# Minibinder design against a Capnocytophaga TonB-dependent receptor

Target, a TonB-dependent receptor from Capnocytophaga (possibly a single domain): MFVQCKDVNARERDACFYDFFSQYIKQSILKSPYKELEGEATLLFSVEKDGSVALVRCVASSLYIRKEVQRTMDQFPKLIPAQQWGKPVRYFYRCRIRLN

Starting binder: GSSKETYYQYILVNLGGRTYEFTAVIEKEGEKAVIEVYDATESNGPYGPLKLLAREEYKNKIDYEVYSKIAKKLAEKIAKKLNQ

Structure prediction before any mutation:
Amino acid sequence: MFVQCKDVNARERDACFYDFFSQYIKQSILKSPYKELEGEATLLFSVEKDGSVALVRCVASSLYIRKEVQRTMDQFPKLIPAQQWGKPVRYFYRCRIRLN
Amino acid sequence: GSSKETYYQYILVNLGGRTYEFTAVIEKEGEKAVIEVYDATESNGPYGPLKLLAREEYKNKIDYEVYSKIAKKLAEKIAKKLNQ
């Protein structure tokens, strides 16, 4: 979970996370040497109990988008891990990102 | 400190004209190896935890390839149950 989303009510936390995650990925890709990347990607990733982020799968419209997504995820900062009964748990996300 | 190895395996099972999708997590730490299989089929939804379908613990005495085969067999067994 992003720090910016921790105080949002439970019903809105997923939408908040999606918005910040999508923006983070798009901004990271804009710094790419392939800065005119256009297309889409669907990512499956985990936030681990320690907050580390791991990419499980990326289906992208081009190899260049997949490479930039991989680079971004490899450098992704630790997040607040999901909690269940006061204990951190592994949590999977699936996000679709469109680049124009 | 302790060495922890976490492996992710995306598993597709085609059965009865349907495709079942799973994510397996194989985690080796110290004397334990844990295999978890999650339902990735419902991931057409945007967010939320994947449903944990199976969790098995083993002694950490064998190569990843053996645990990978176990994870695949677990996913196939689950797919057969879901296809009924």

All structures and binding effects here are computational predictions, and none comes from experiment.

## The binding loop and the sheet

Trial 1 makes P49G in a binder loop, where the proline rests against the target's Y91. P49G is predicted to be strongly favorable for binding and is carried into the parent sequence. The glycine only grazes target Y91 and F92, so added packing does not explain the gain. Removing the proline ring frees the backbone, which probably lets the loop fit the target's strand more easily.

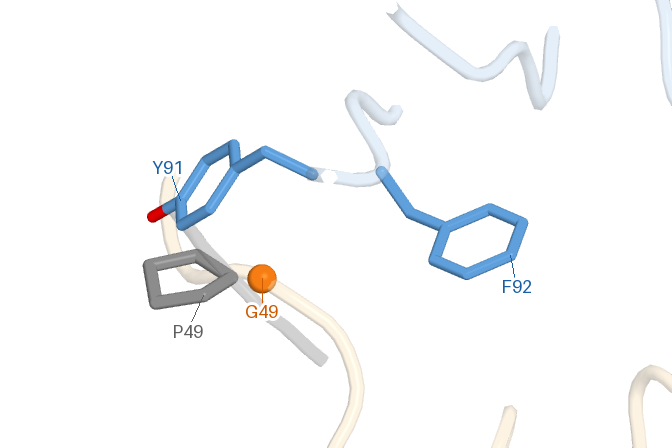
P49G beside target Y91 and F92, with the old side chain gray, the new one orange and target residues blue. Each close-up shows one of several predicted models, with close polar atoms joined by dashes; only those that persist from model to model count as bonds in the text.

Trial 2 combines T6V/Y10E/V25N on the binder's first two strands. Y10 lies against target L44 and R57, V25 leans on target R90, and T6 just reaches R90. The substitutions greatly reduce predicted affinity for the target and are dropped. The variant has no reliable bound arrangement. Putting charged or polar groups at two packing positions is a plausible cause, though the changes cannot be separated.

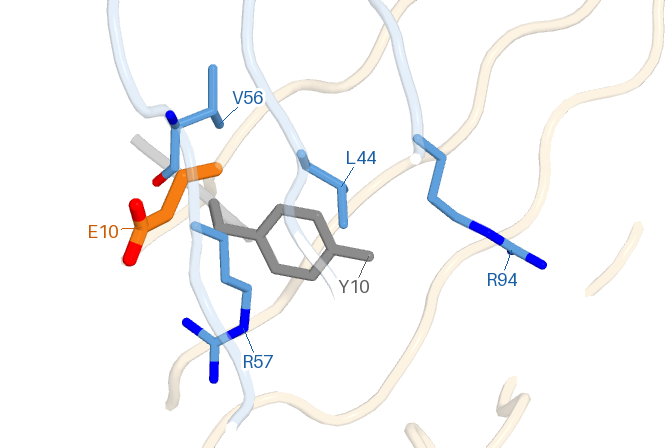
Y10E with target L44, V56, R57 and R94.

Trial 3 tests E21D/E36R/E42V. Binder E36 forms a salt bridge with target R90, while E21 and E42 brush target R57 and R94, respectively. The set is expected to make the binder bind much worse, and the parent sequence stays. No dependable docking emerges. Together the changes remove negative charge and add positive charge opposite an arginine-rich surface, which may be the problem.

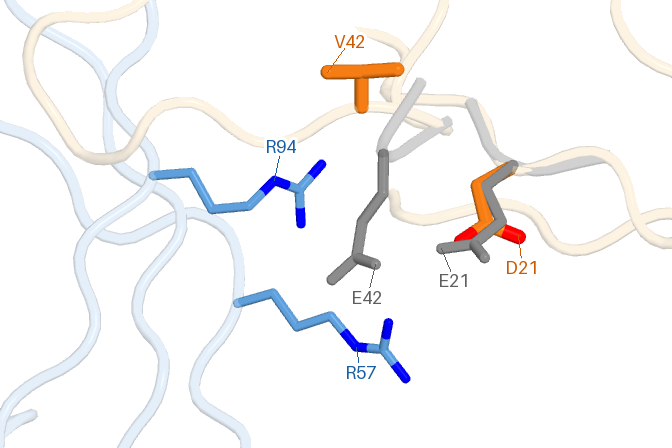
E21D and E42V, overlaid on the parent's pose, with target R57 and R94.

Trial 4 takes E21D alone, shortening the binder glutamate that grazes target R57. E21D is computed to be unfavorable for binding and is not kept. The aspartate holds no lasting target contact, and binder Y8 stops packing against target S46. Elsewhere, binder V25 meets target F92, Y47 meets target C95, and P46 makes a backbone hydrogen bond with target R96. The interface appears to shift, but these mixed changes do not clearly explain the loss.

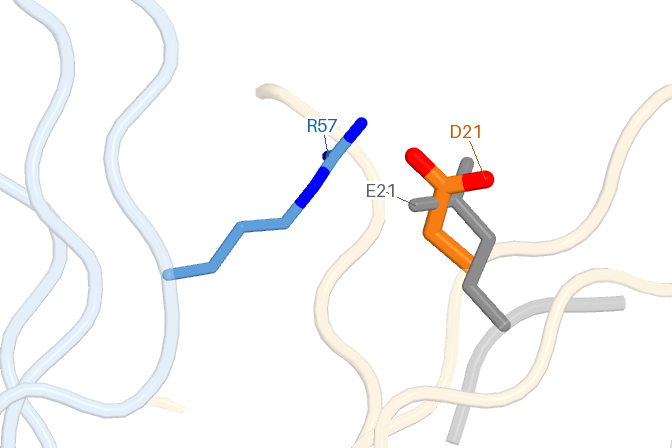
E21D near target R57.

## Around target L44, F92 and R90

Trial 5 makes L50F, at a binder loop leucine that sits on target L44 and F92. The substitution reduces modelled affinity, so the parent keeps its leucine. The phenylalanine touches the same residues. Binder E21 gains a salt bridge with target R94 and Y38 reaches target R90, while Y47 leaves target D14. The bulkier ring may force an adjustment that this version of the loop accommodates poorly.

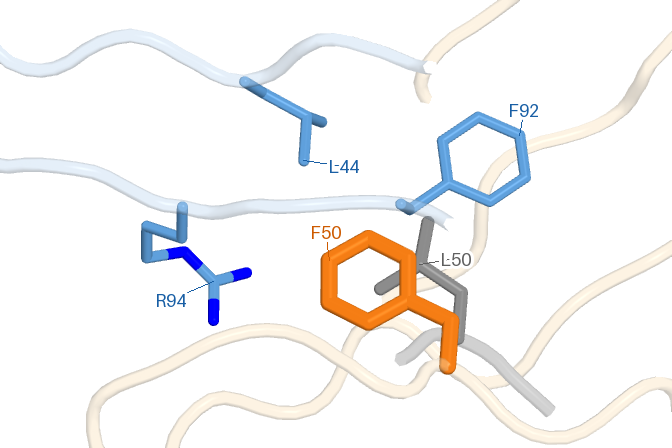
L50F with target L44, F92 and R94.

Trial 6 makes E27D on the binder's second strand. E27 pairs with target R90 and also lies near the like-charged target E48. The change is predicted to make the binder bind far worse and is discarded. The complex can no longer be placed with confidence. Because the charge is unchanged, length is the likely issue: aspartate may fall short of R90 while still feeling repulsion from E48.

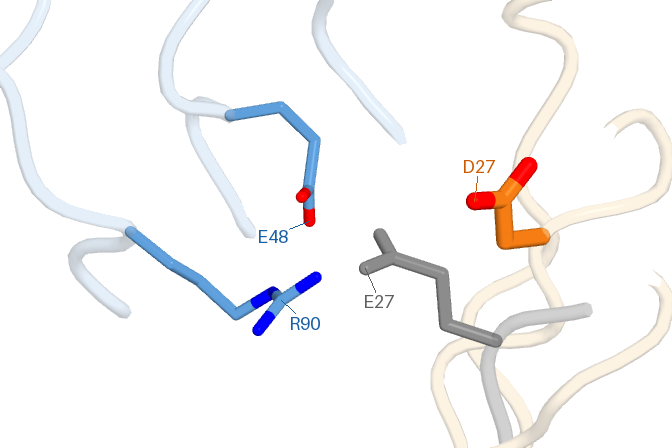
E27D, overlaid on the parent's pose, with target E48 and R90.

Trial 7 tests Y7Q/T23I/E27D. Binder Y7 has no stable target contact, T23 packs against target V56 and F92, and E27 bridges to target R90. The combination is computed to be highly unfavorable for binding and is left behind. Again the bound arrangement is uncertain. E27D has this effect alone, so the trial says little about Y7Q or T23I except that they do not compensate.

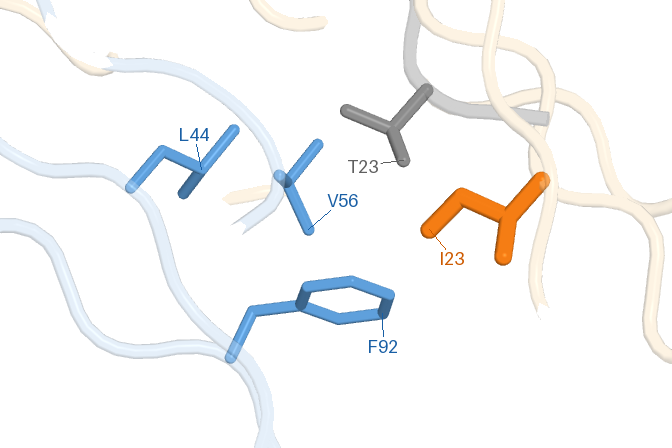
T23I, overlaid on the parent's pose, with target L44, V56 and F92.

Trial 8 combines G45N/L50F/K59N. Binder L50 covers target L44 and F92, while neither G45 in the loop nor K59 on the fourth strand steadily touches the target. These substitutions enhance predicted affinity, and all three enter the parent sequence.

N45 makes a hydrogen bond to target R94 involving backbone atoms, and F50 now packs on R94 as well as L44 and F92. Binder Y47 gives up target D14 and pairs backbone to backbone with R94, and V25 reaches target F92. N59 stays out of contact. Since L50F alone scores worse on the same parent, the gain needs at least one of its companions. N45 may settle the loop so that the ring fits, but no trial isolates it.

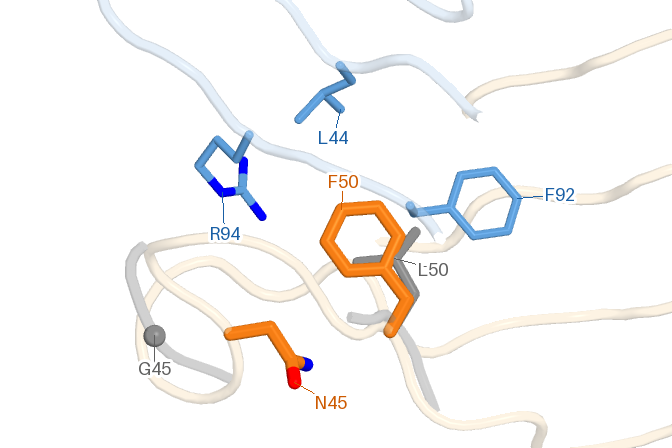
L50F and G45N with target L44, F92 and R94.

Trial 9 makes F50T, replacing the binder ring that spans target L44, F92 and R94. F50T is expected to make the binder bind much worse, and F50 stays. The variant lacks a trustworthy bound structure. Threonine is small and partly polar, and probably cannot cover the nonpolar patch that leucine and phenylalanine both reach.

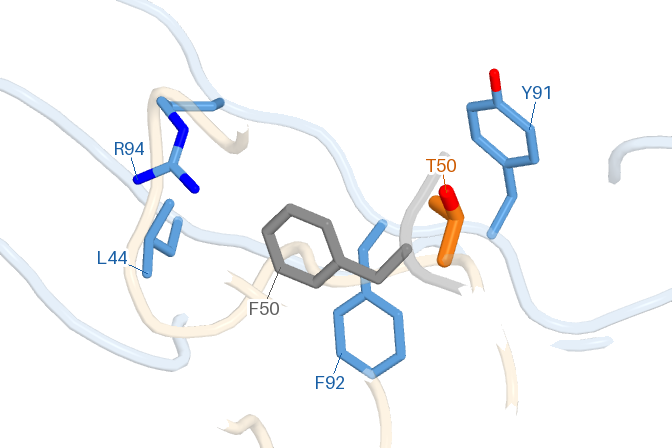
F50T, overlaid on the parent's pose, with target L44, Y91, F92 and R94.

Trial 10 makes T23V on the binder's second strand, where threonine contacts target V56 and F92. T23V is predicted to be favorable for binding and joins the parent sequence. Valine keeps the same partners and nearly the same shape, with a methyl in place of the hydroxyl. The likely benefit is that a polar group no longer has to shed water to sit against a hydrophobic surface.

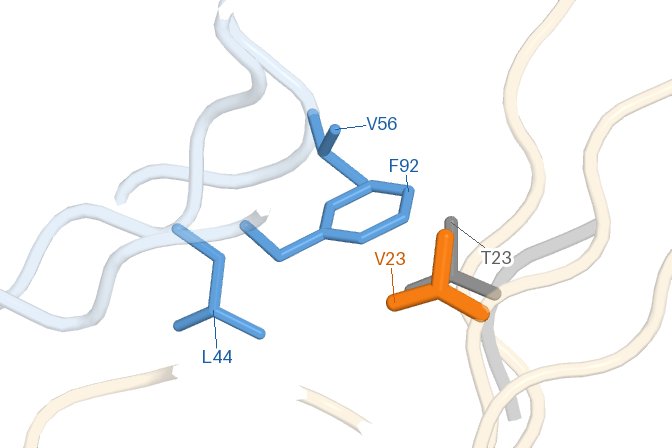
T23V with target L44, V56 and F92.

## The binder's helix and third strand

Trial 11 makes I78L in the binder's helix, at a residue with no persistent target contact. The substitution is about neutral with respect to computed affinity and is not adopted. Leucine also stays clear of the target, and the fold presumably accepts either of these similar side chains.

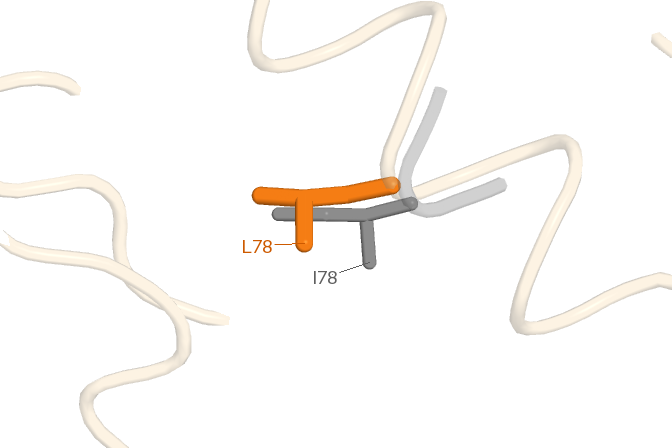
I78L, with no target residue close enough to draw.

Trial 12 makes V34T on the binder's third strand, where valine has no steady partner on the target. The binder is predicted to bind essentially no differently, and V34 is retained. Threonine makes no lasting contact either. The valine–threonine difference that matters at binder position 23 probably counts for little here because no target surface lies against it.

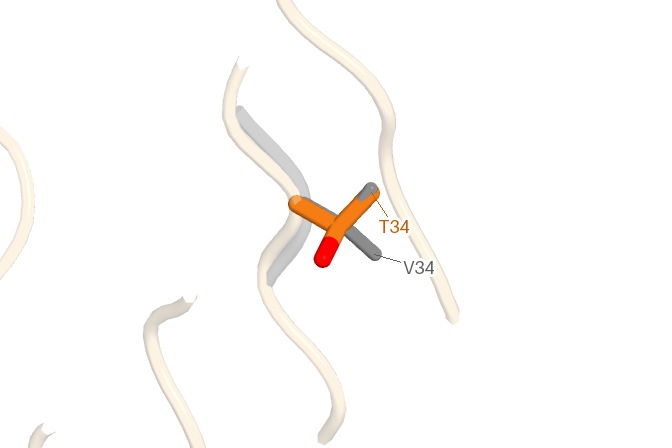
V34T, with no target residue in drawing range.

## Contacts along the target's R90–R96 stretch

Trial 13 tests Y10D/E27R/E36R. Binder Y10 rests on target L44 and R57, and both glutamates form salt bridges with target R90. The set is modelled as very unfavorable for binding and is dropped. No convincing complex results. Losing the tyrosine's packing and crowding R90 with new arginines could each contribute.

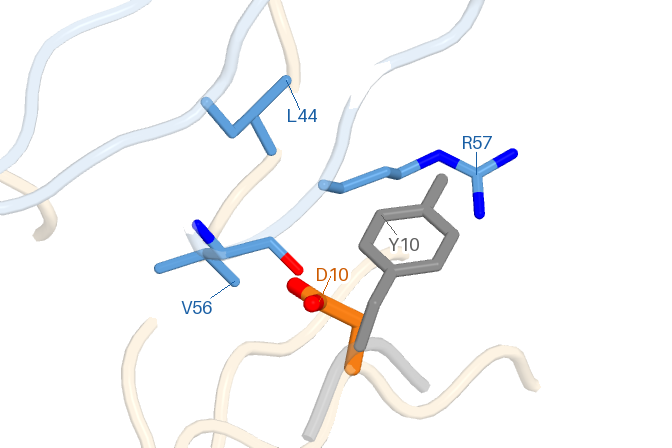
Y10D, overlaid on the parent's pose, with target L44, V56 and R57.

Trial 14 makes E36K, reversing the charge of a binder residue that pairs with target R90. The substitution is roughly neutral with respect to predicted affinity, and the parent is unchanged. The lysine sits near R90, like charge against like, at little apparent cost. This salt bridge therefore seems dispensable, perhaps because binder E27 still pairs with R90. The result also cautions against blaming E36R alone in trials 3 and 13.

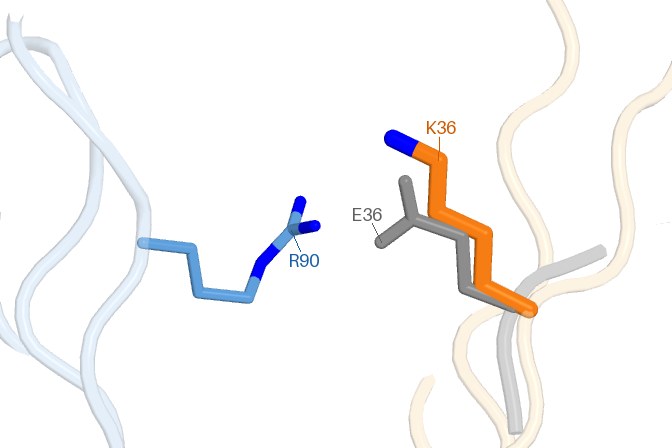
E36K next to target R90.

Trial 15 combines Y10L/V23L/Y47L. Binder Y10 contacts target L44 and R57, V23 contacts target V56 and F92, and Y47 pairs through its backbone with target R94. The changes are expected to make the binder bind worse and are not carried forward. L10 keeps both partners. L47 retains the backbone pairing and adds packing and a hydrogen bond with target Y18. However, L23 loses V56, and binder V25 loses target R90. Leucine may fit the sheet less snugly than valine, although the cost cannot be assigned to one change.

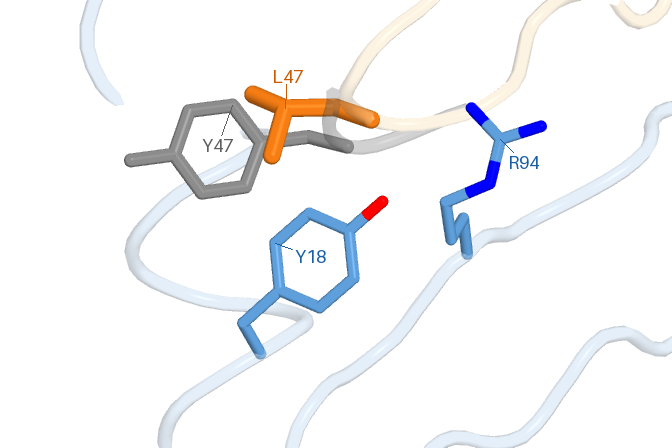
Y47L with target Y18 and R94.

Trial 16 tests E27Q/P46D/G49L. Binder E27 bridges to target R90 and P46 grazes target R94. In this parent, G49 makes a backbone-to-backbone hydrogen bond with target F92. The combination is predicted to be unfavorable for binding and is set aside.

Q27 only skims R90, D46 has no stable contact, and L49 packs on target Y91, while the backbone bond with F92 passes to binder G48. Binder N45 loses its bond to R94. Binder Y8 loses its hydrogen bond to target S46 and its packing on F92. New contacts, from binder Y8 to target E48 and binder E21 to R94, apparently do not compensate. Both the shifted loop and the missing R90 salt bridge may matter.

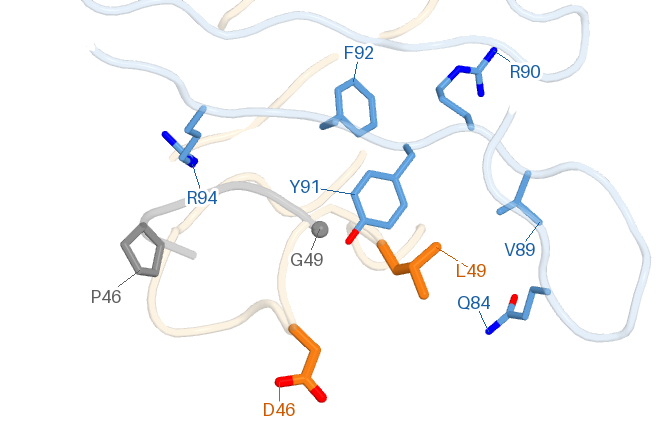
G49L and P46D with target R90, Y91, F92 and R94.

Trial 17 makes V23T/G49P/F50L, restoring the starting residues at these positions. Binder V23 packs on target V56 and F92, G49 bonds to the F92 backbone, and F50 spans target L44, F92 and R94. The substitutions reduce computed affinity, and the parent stands. T23 keeps its partners, but L50 misses R94. P49 returns to target Y91 without the backbone bond, for which proline has no amide hydrogen to offer. The outcome agrees with trials 1 and 10, without isolating position 50.

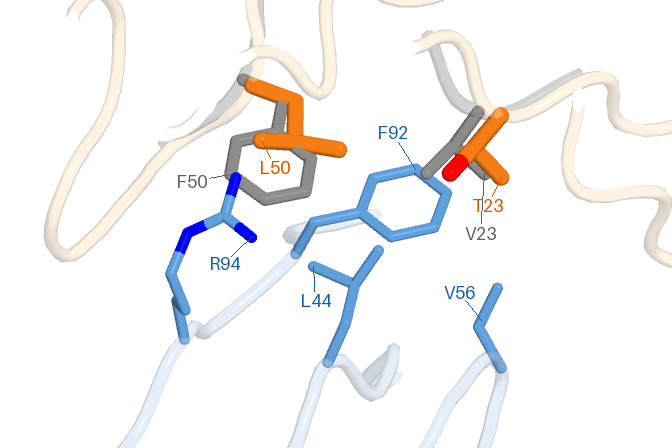
F50L and V23T with target L44, V56, F92 and R94.

Trial 18 makes E42Q in the binder loop, where the glutamate now packs on target R94 and forms a salt bridge with target R96. E42Q is predicted to leave binding about the same and is not adopted. Glutamine keeps the packing and loses the salt bridge, suggesting that this charge pair adds little.

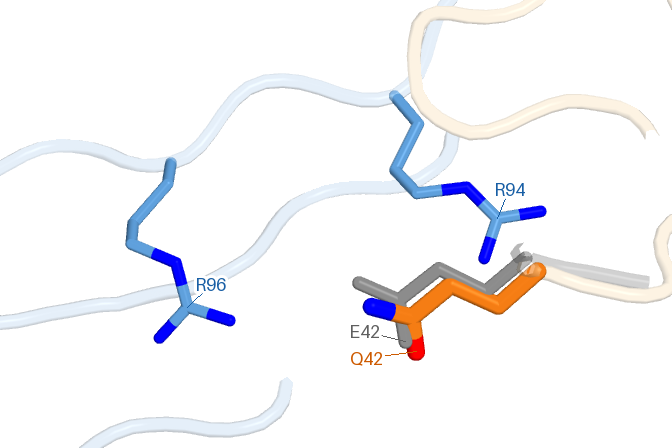
E42Q with target R94 and R96.

## What the predictions favor

The best design is the parent sequence from trial 10, carrying T23V/G45N/P49G/L50F/K59N. Its interface is confidently modelled, and it is predicted to bind far better than the starting binder.

Final binder: GSSKETYYQYILVNLGGRTYEFVAVIEKEGEKAVIEVYDATESNNPYGGFKLLAREEYNNKIDYEVYSKIAKKLAEKIAKKLNQ

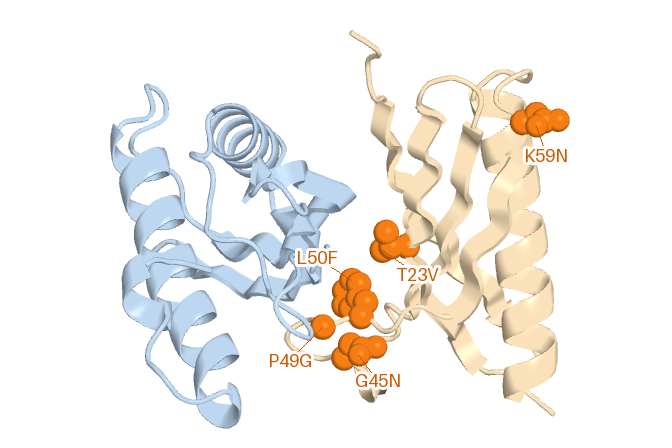
The final complex, with the target pale blue, the binder pale orange and side chains that differ from the start as orange spheres.

The predictions favor nonpolar cover over target L44, V56 and F92. Binder position 23 suits valine, and position 50 needs a large hydrophobic side chain, with phenylalanine succeeding in the company of N45 and N59. Binder Y8, Y10, V25 and Y38 complete this surface, and Y8 also hydrogen-bonds to target S46 and E48, though none of them is tested alone.

Along target F92 and R94, the predictions favor a loop that makes backbone hydrogen bonds, with glycine at binder position 49 and further bonds from A40, N45 and Y47. Among the charged positions, the full length of glutamate is preferred at binder 27, facing target R90, and at 21, whereas 36 tolerates lysine and 42 tolerates glutamine.

The changes to avoid are proline at binder position 49, a small polar residue at 50, and aspartate at 21 or 27. Acidic residues at 10 and multiple losses of negative charge opposite the target's arginines are also suspect, although that evidence comes only from combined changes.